A binder to this site on the HPr domain-containing protein of Paenibacillaceae had to solve a problem of mixed chemistry. The largely helical surface set aromatic and aliphatic side chains among arginines and glutamates, so that covering the nonpolar groups risked depriving their charged neighbours of water. Variants of an antibody Fv were compared against this surface, each with the best design so far, the incumbent. Every verdict on binding came from a predicted interface, so structures and outcomes alike were computed, not measured.

Target sequence: MRVHQFTVQSNLDRAHLLRIANEASRFASDIRVSFGPDTNRREVDVKSLLGMMLTIIPANTEICLTTRGKDELEALEYVQSLFEQIIIAPSM

Starting Fv: VH: EVQLVQSGAEVKKPGASVKVSCKASGYTFDDHLIHWVRQAPGQGLEWIGGISPFVGNAKYRQKFQGRVTMTADTSTSTVYMELSSLRSEDTAVYYCARFYIGLDEMRVTFPLDVWGQGTLVTVSS VL: DVQVTQSPSSLSASVGDRVTITCRSSQSLQDRRRRNSLSWYLHKPGKAPQLLIYEISNRASGVPDRFSGSGSGTDFTLTISSLQPEDFATYYCMQADALTATFGQGTKVEIK

Backbone model:
């Protein structure tokens, strides 16, 4: 299992998450994002177009990206890179 | 065929601004970042920054922070780079290049795979 | 900030010589916080830069097999096994992550 934690700098909406879902489908690994307080943690399957379409992640939310499977390193690297490109914050 | 076509050469005075365009064709414009790189006379390649057409946000090299603005127009598949408060040291050829996120043996890669032809910006008194 | 240093800054060689250019990064590409990749570019005066090698050792489409790349960690090498007249150019290595890029200072290869 591979894990990467990061904080979003801007709201992630339907269009952002759907692009990631489309690209993530190429990997065999189980790919999840989780966020929210420990008492009510939300978890979304990144490969689920419907799950990602219904998800809104506000700015300043800490996200845990998790990959599990035979290609888990490659999946983490690719999906993390997509998130980083999508969460580009404007300069102050 | 993937192409990046840039606007023509510019001559500017110190203190002015310049806006260079880069029109993309042959691929899905929103799928890739566009980076800007320059070369001043007698100098090496220098990364300026990059923009995501999908999000419309940009990341700049710290040296250019506050003087550079990158924008994208999805309807025309065109990226713009504007550099303000020009100095003679800003005389350079400015290139746009596609920042390709791809896979090699399942590992993600980040080459600048397609380049514009370059735009000469001359800043002189 | 990542710093990338090339050596030599220039060299002179004859057609047929084996040429080696090195690139050293201040930060290992195996840094597990961020995926990084390394690529090499050829730049001739009056022309746009051209991707030569991506991900350390893979030749871009149309690049002759006399060009090869190798390395790991912080140290990387571009080799031209038999220099040709058209190889007169400046060569750059570049380290990139998903958002940013850093070029080496360049190596000018001059034909004697």
């Amino acid at each position: 299992m591979r894990v990467h934690q990061f904080t979003v700098q801007s709201n992630l909406d339907r269009a952002h998450l759907l692009r990631i879902a489309n690209e993530a489908s190429r990997f065999a690994s189980d790919i999840r994002v989780s966020f929210g307080p420990d008492t009510n943690r939300r978890e979304v399957d990144v490969k689920s177009l419907l799950g990602m379409m219904l998800t809104i992640i506000p700015a300043n939310t800490e996200i845990c990206l998790t990959t599990r499977g035979k290609d888990e390193l490659e999946a983490l690297e690719y999906v993390q890179s997509l998130f980083e490109q999508i969460i580009i914050a404007p300069s102050m | 065929e993937v192409q990046l076509v840039q606007s023509g050469a510019e001559v500017k005075k110190p203190g002015a601004s310049v806006k260079v365009s880069c029109k993309a064709s042959g691929y899905t414009f929103d799928d890739h970042l566009i980076h800007w790189v320059r070369q001043a006379p007698g100098q090496g390649l220098e990364w300026i920054g990059g923009i995501s057409p999908f999000v419309g946000n940009a990341k700049y090299r710290q040296k250019f922070q506050g003087r550079v603005t990158m924008t994208a127009d999805t309807s025309t598949s065109t990226v713009y780079m504007e550099l303000s408060s020009l100095r003679s040291e800003d005389t350079a050829v400015y290139y746009c290049a596609r920042f390709y996120i791809g896979l090699d043996e399942m590992r993600v890669t980040f080459p600048l795979d397609v380049w514009g032809q370059g735009t000469l910006v001359t800043v002189s008194s | 900030d990542v710093q990338v240093t090339q050596s030599p800054s220039s060299l002179s060689a004859s057609v047929g010589d084996r040429v080696t250019i090195t690139c050293r990064s201040s930060q290992s590409l195996q840094d597990r916080r961020r995926r990084n990749s390394l690529s090499w570019y050829l730049h001739k005066p009056g022309k746009a830069p051209q991707l030569l090698i991506y991900e350390i050792s893979n030749r871009a489409s149309g690049v002759p097999d006399r060009f090869s790349g190798s390395g790991s960690g912080t140290d990387f090498t571009l080799t031209i096994s038999s220099l040709q007249p058209e190889d007169f150019a400046t060569y750059y290595c570049m380290q990139a992550d998903a958002l940013t890029a850093t070029f080496g200072q360049g190596t000018k290869v001059e034909i004697k």

Numbering ran sequentially along each chain. Binder residues are marked VH or VL, and all others belong to the target.

## Variant 1

For VH Leu33→Tyr/Phe54→Arg, the predicted outcome was a large loss of affinity. VH Leu33 in CDR-H1 had rested against Gln85, and VH Phe54 in CDR-H2 against Ala15, His16, Arg19 and Ile86. No reliable pose emerged. A positive charge beside Arg19 or crowding by the tyrosine could have been responsible.

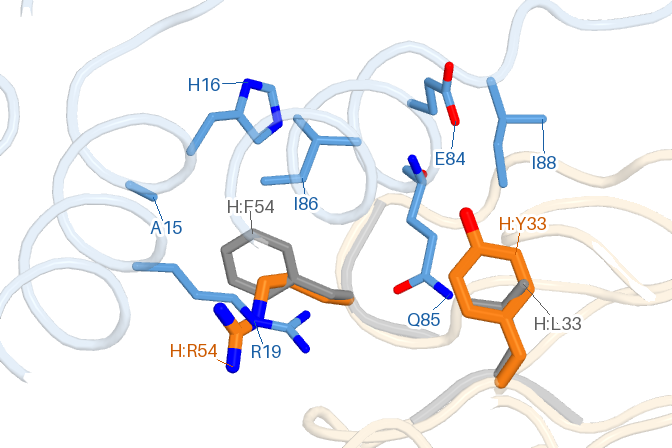
VH Leu33→Tyr/Phe54→Arg overlaid on the earlier pose near His16, Arg19 and Gln85, with old side chains gray, new ones orange and target residues blue. Each close-up shows one of several predicted models, with close polar atoms joined by dashes; a bond that most other predictions lack is treated as absent in the text.

## Variant 2

Relative to the incumbent, VH His32→Glu/Met106→Asn greatly reduced predicted binding. VH His32 had only grazed Arg19, whereas VH Met106 in CDR-H3 had lain against Phe27 and Glu74. A short amide would probably cover an aromatic ring less well than methionine, but the complex was too uncertain to show this.

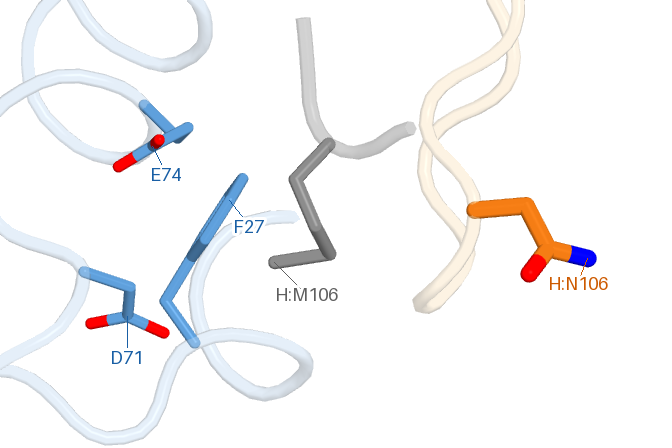
VH Met106→Asn overlaid on the earlier pose near Phe27, Asp71 and Glu74.

## Variant 3

In the model, VH Leu103→Val/Phe110→Tyr appeared to leave the Fv far worse at binding. Within CDR-H3, VH Leu103 had touched Arg26, Phe27 and Tyr78, and VH Phe110 had met Ser81. Without a dependable pose, valine's shorter reach and tyrosine's added hydroxyl both remained possible causes.

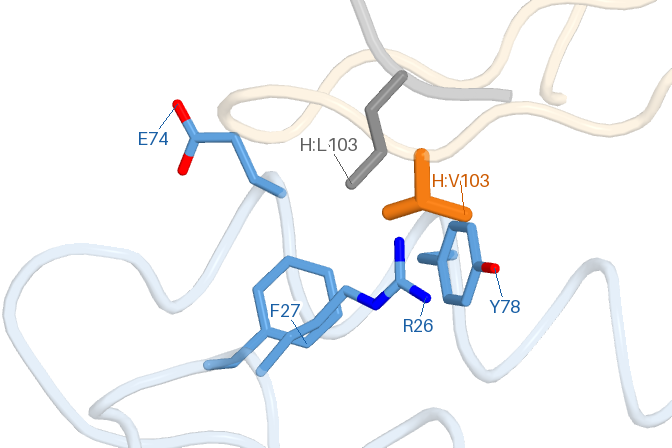
VH Leu103→Val overlaid on the earlier pose near Arg26, Phe27 and Tyr78.

## Variant 4

For VH Phe54→Glu/Ile101→Met, the prediction was a gain of affinity. VH Glu54 gave up the ring's contacts with Ala15, His16 and Ile86 but formed a salt bridge with Arg19, while VH Asp30 lost its backbone hydrogen bond to that arginine. In CDR-H3, where isoleucine had touched only Ser81, VH Met101 also reached Tyr78 and Leu82. The charge pair, the longer nonpolar side chain or both may have helped. This variant became the incumbent.

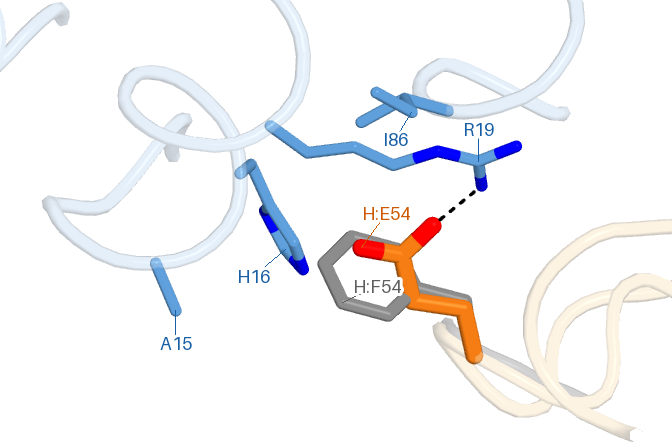
VH Phe54→Glu beside Ala15, His16, Arg19 and Ile86.

## Variant 5

VH Lys59→Phe/VL Arg35→Tyr sharply weakened modelled binding. VH Lys59 in CDR-H2 had brushed Ile88, Ala89 and Met92, and VL Arg35 in CDR-L1 had lain against Glu77. Removing a positive charge beside that glutamate was plausibly costly, although the variant could not be placed with confidence.

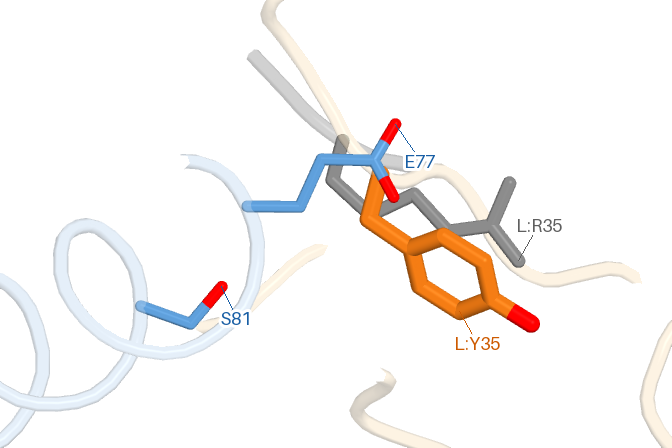
VL Arg35→Tyr overlaid on the earlier pose near Glu77 and Ser81.

## Variant 6

As modelled, VL Arg35→Tyr/Ala98→Leu made a much poorer binder. VL Ala98 in CDR-L3 had sat against Ser81, with a backbone hydrogen bond to Gln85. No trustworthy pose resulted. Leucine may have crowded this close approach, in addition to any cost of losing the arginine beside Glu77.

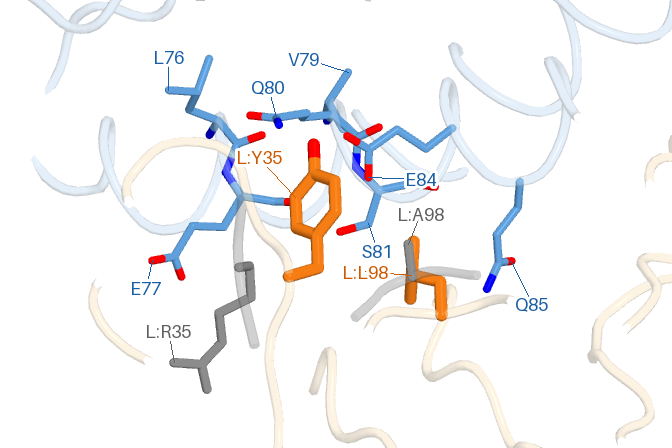
VL Arg35→Tyr/Ala98→Leu overlaid on the earlier pose near Glu77, Ser81, Glu84 and Gln85.

## Variant 7

For VH Val108→Asp alone, a large loss of affinity was predicted. This CDR-H3 valine had nestled against Glu77 and Tyr78. Although the new pose was unresolved, a carboxylate there would be expected to repel the glutamate and to resist burial against the ring.

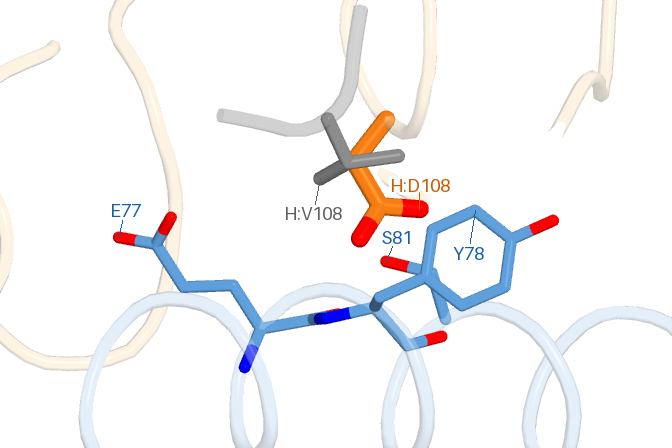
VH Val108→Asp overlaid on the earlier pose near Glu77, Tyr78 and Ser81.

## Variant 8

On its own, VH Leu103→Val greatly reduced computed binding. Leucine had spanned Arg26 and Tyr78 in the incumbent, but valine kept only Tyr78. The pose shifted, and VH Met106 lost contact with Phe27. Since both side chains are nonpolar, length and shape seemed to matter, and this change could have sufficed to explain variant 3.

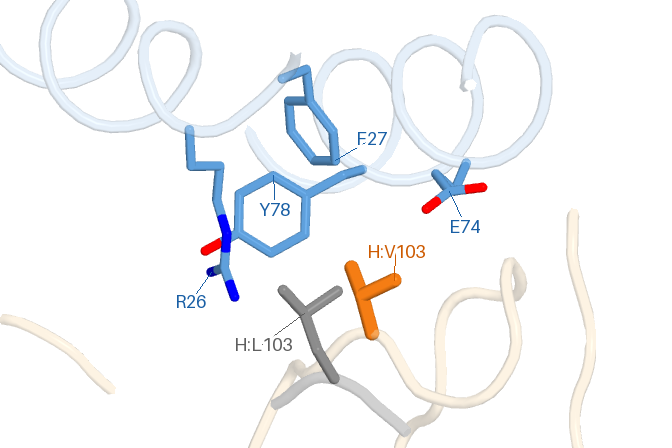
VH Leu103→Val beside Arg26, Phe27, Glu74 and Tyr78.

## Variant 9

In the model, VL Leu99→Val appeared to leave the Fv better at binding. This CDR-L3 residue touched Glu84, Gln85 and Ile88 both before and after, so the contacts did not explain the gain. The change was carried forward.

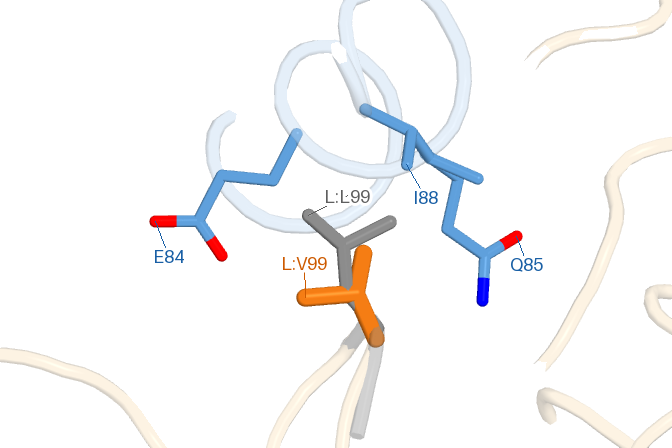
VL Leu99→Val beside Glu84, Gln85 and Ile88.

## Variant 10

For VH Glu54→Phe/Val55→Thr, the predicted outcome was higher affinity. The restored VH Phe54 gave up the salt bridge, kept contact with His16 and Arg19, and regained Ile86. VH Thr55 lost valine's contact with His16 but stayed against Ile86 and hydrogen-bonded to its backbone, an interaction suited to a residue of valine's shape that bears a hydroxyl.

Elsewhere, Arg19 gained a salt bridge with VH Asp31 and a backbone hydrogen bond with VH Asp30, perhaps making the glutamate dispensable. The framework residue VH Tyr60 added a backbone hydrogen bond to Ser91. This variant became the incumbent.

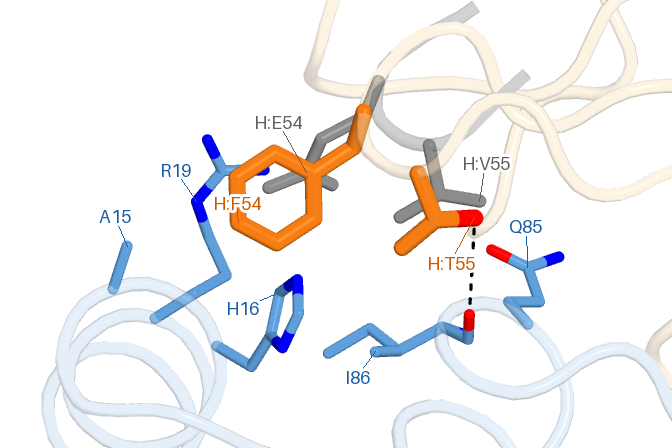
VH Glu54→Phe/Val55→Thr beside His16, Arg19 and Ile86.

## Variant 11

Against the new incumbent, VH Val108→Ser/VL Arg32→Asp lowered predicted binding severely. VH Ser108 kept no stable contact where valine had met Glu77 and Tyr78. VL Arg32 had lain near the like-charged Arg2, whereas the aspartate only skimmed Arg26. The pose moved, and the salt bridge from VH Asp31 to Arg19 disappeared. Any relief of repulsion was apparently outweighed, possibly by the lost packing.

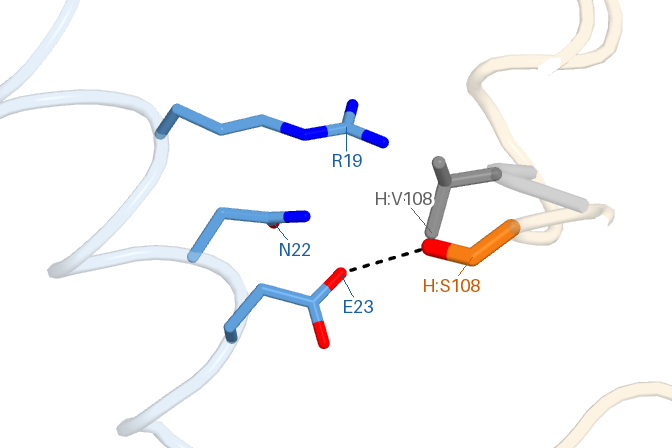
VH Val108→Ser with the old binder overlaid on the new pose, showing Arg19, Asn22 and Glu23.

## Variant 12

As modelled, VH Asp31→Glu/VL Ala98→Thr left binding far weaker. VH Glu31 exchanged the salt bridge to Arg19 for a backbone hydrogen bond and approached the like-charged Glu23. VL Thr98 retained its contacts with Ser81 and Gln85 and replaced packing against Glu84 with a hydrogen bond. However, VH Tyr60 parted from Ser91, VH Phe110 from Ser81 and VL Val99 from Glu84, suggesting that even modest enlargements disturbed the wider fit.

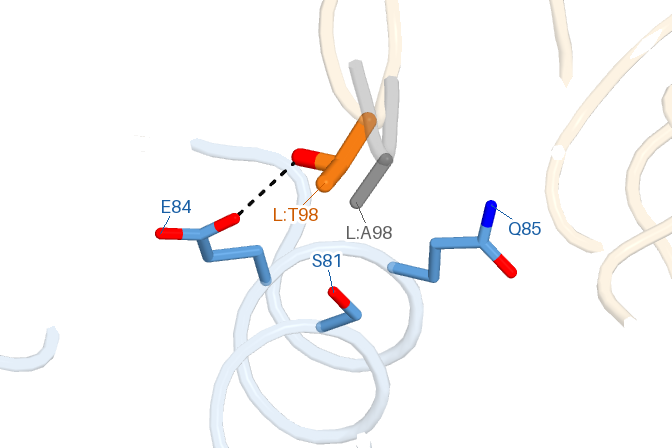
VL Ala98→Thr beside Ser81, Glu84 and Gln85.

## Variant 13

For VH Leu103→Gly/VL Arg32→Gln, the prediction was a steep fall in affinity. Glutamine removed the positive charge near Arg2, but glycine deleted the side chain that had spanned Arg26 and Tyr78, and no credible pose remained. Given variant 8, the glycine was the likelier cause.

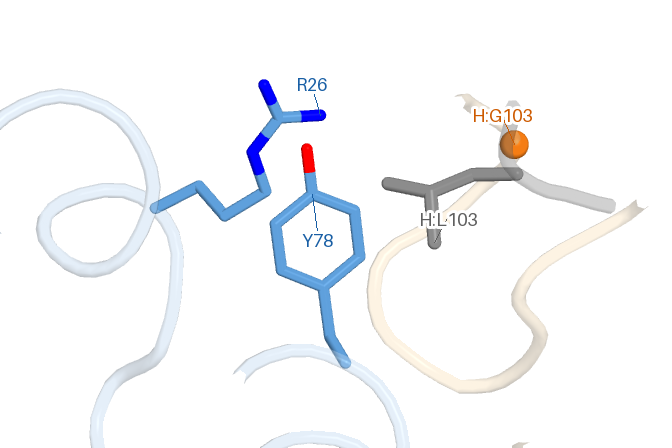
VH Leu103→Gly overlaid on the earlier pose near Arg26 and Tyr78.

## Variant 14

VH Val108→Arg/VL Ala98→Leu greatly diminished computed binding. The valine had fitted against Glu77 and Tyr78, and the alanine against Ser81 and Glu84. Arginine might have paired with Glu77, yet no reliable complex formed, perhaps because one or both replacements were too bulky.

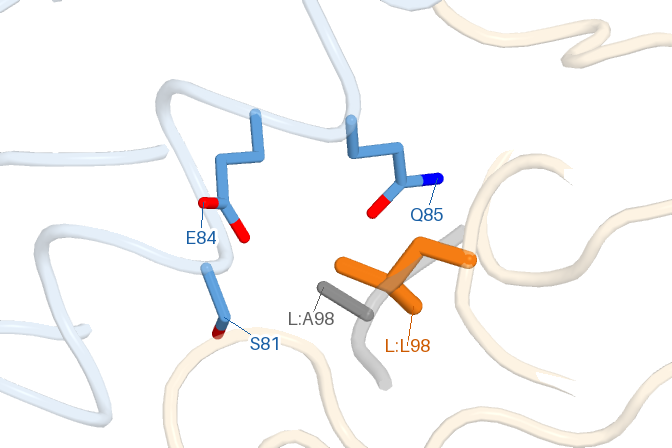
VL Ala98→Leu with Ser81, Glu84 and Gln85.

## Variant 15

In the model, VH Asp31→Phe/Phe110→Tyr appeared to make binding much worse. The first change removed the carboxylate paired with Arg19, and the second added a hydroxyl to the ring that had met Ser81. Either could have been harmful, and the uncertain pose did not distinguish them.

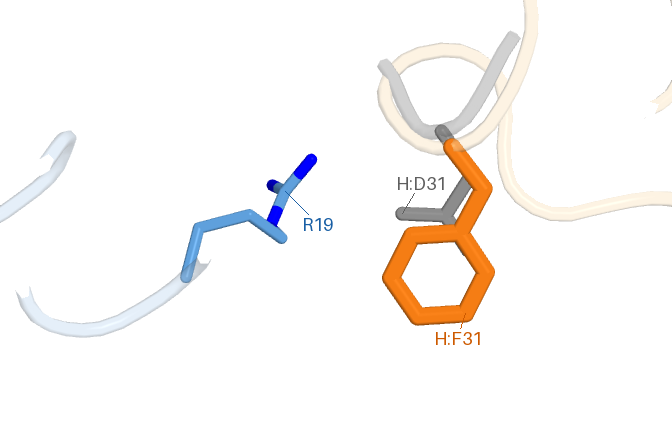
VH Asp31→Phe overlaid on the earlier pose near Arg19.

## Variant 16

For VH Phe54→Asp/Leu103→Phe, a loss of affinity was predicted. VH Asp54 traded packing against His16, Arg19 and Ile86 for a hydrogen bond to His16 and a salt bridge with Arg19. VH Phe103 kept Arg26 and Tyr78 and added Phe27, which VH Met106 lost. The polar contacts may not have repaid the lost packing, but glutamate at VH 54 had accompanied a gain, so the larger residue at VH 103 was also suspect.

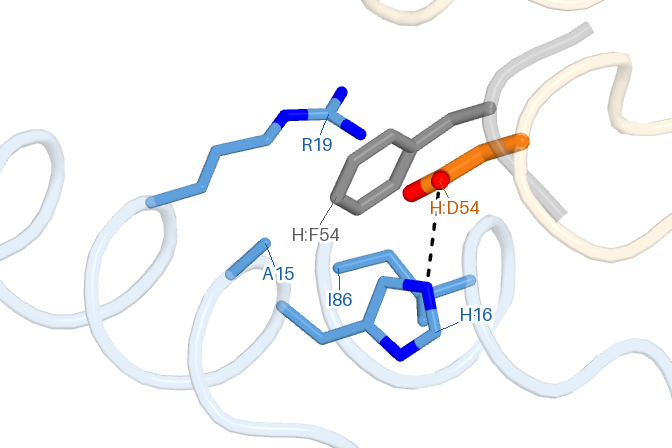
VH Phe54→Asp beside His16, Arg19 and Ile86.

## Variant 17

VH Glu105→Asn did essentially nothing to predicted binding. Neither side chain made a lasting target contact from this CDR-H3 position, which probably explained the indifference. The incumbent was retained.

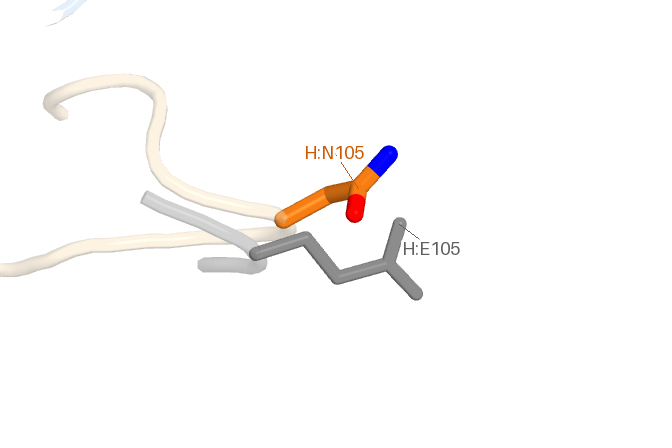
VH Glu105→Asn, with no target residue close enough to be drawn.

## Variant 18

As modelled, VH Asn57→Phe/Met106→Asn left the Fv worse at binding. In CDR-H2, VH Phe57 still touched Ile88 but lacked asparagine's hydrogen bond to the Ile87 backbone. VH Asn106 kept Glu74 and lost Phe27. VH Leu103 picked up Phe27, and VH Arg107 and VH Val108 added contacts with Glu77, while VH Leu33 lost Ile88 and VH Tyr60 lost Ser91. The rearrangement apparently compensated only in part.

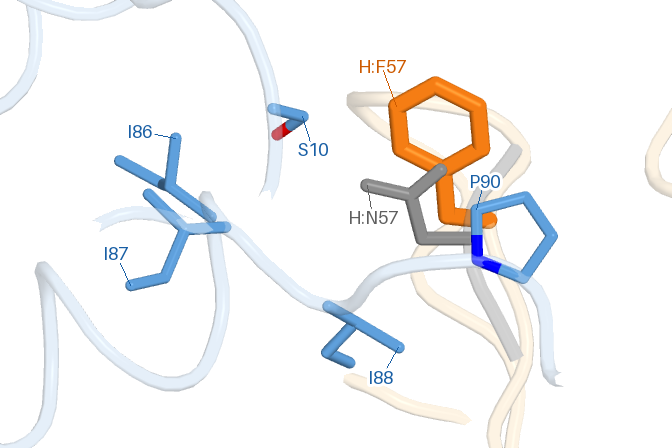
VH Asn57→Phe beside Ile86, Ile87, Ile88 and Pro90.

## Requirements of the site

The best design was variant 10, whose confidently modelled interface ranked far above the start in predicted binding. It carried VH Val55→Thr/Ile101→Met and VL Leu99→Val.

Final Fv: VH: EVQLVQSGAEVKKPGASVKVSCKASGYTFDDHLIHWVRQAPGQGLEWIGGISPFTGNAKYRQKFQGRVTMTADTSTSTVYMELSSLRSEDTAVYYCARFYMGLDEMRVTFPLDVWGQGTLVTVSS VL: DVQVTQSPSSLSASVGDRVTITCRSSQSLQDRRRRNSLSWYLHKPGKAPQLLIYEISNRASGVPDRFSGSGSGTDFTLTISSLQPEDFATYYCMQADAVTATFGQGTKVEIK

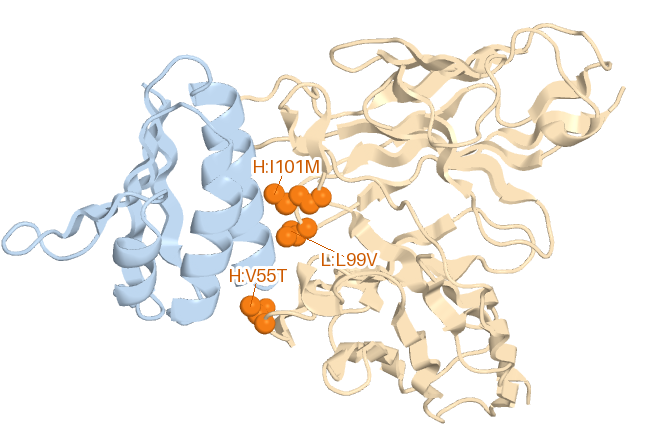
The final complex, with the target pale blue, the binder pale orange and side chains differing from the start as orange spheres.

The predictions favored nonpolar CDR-H3 side chains of the appropriate size around Phe27, Tyr78 and Ser81. Single changes supported leucine at VH 103 and valine at VH 108, whereas the evidence for methionine at VH 101 and VH 106 and phenylalanine at VH 110 came only from paired changes. Near Glu84 and Gln85, compact residues were preferred: valine at VL 99 and, less directly, alanine at VL 98.

Paired changes also pointed to aspartate at VH 31 for Arg19, arginine at VL 35 beside Glu77, and threonine at VH 55 and asparagine at VH 57 for hydrogen bonds to the target backbone. At VH 54, phenylalanine and glutamate each appeared in an improved variant. The predictions argued most directly against shortening VH Leu103 or placing an acid at VH 108, and more tentatively against enlarging VL Ala98 or bringing a positive charge toward Arg19.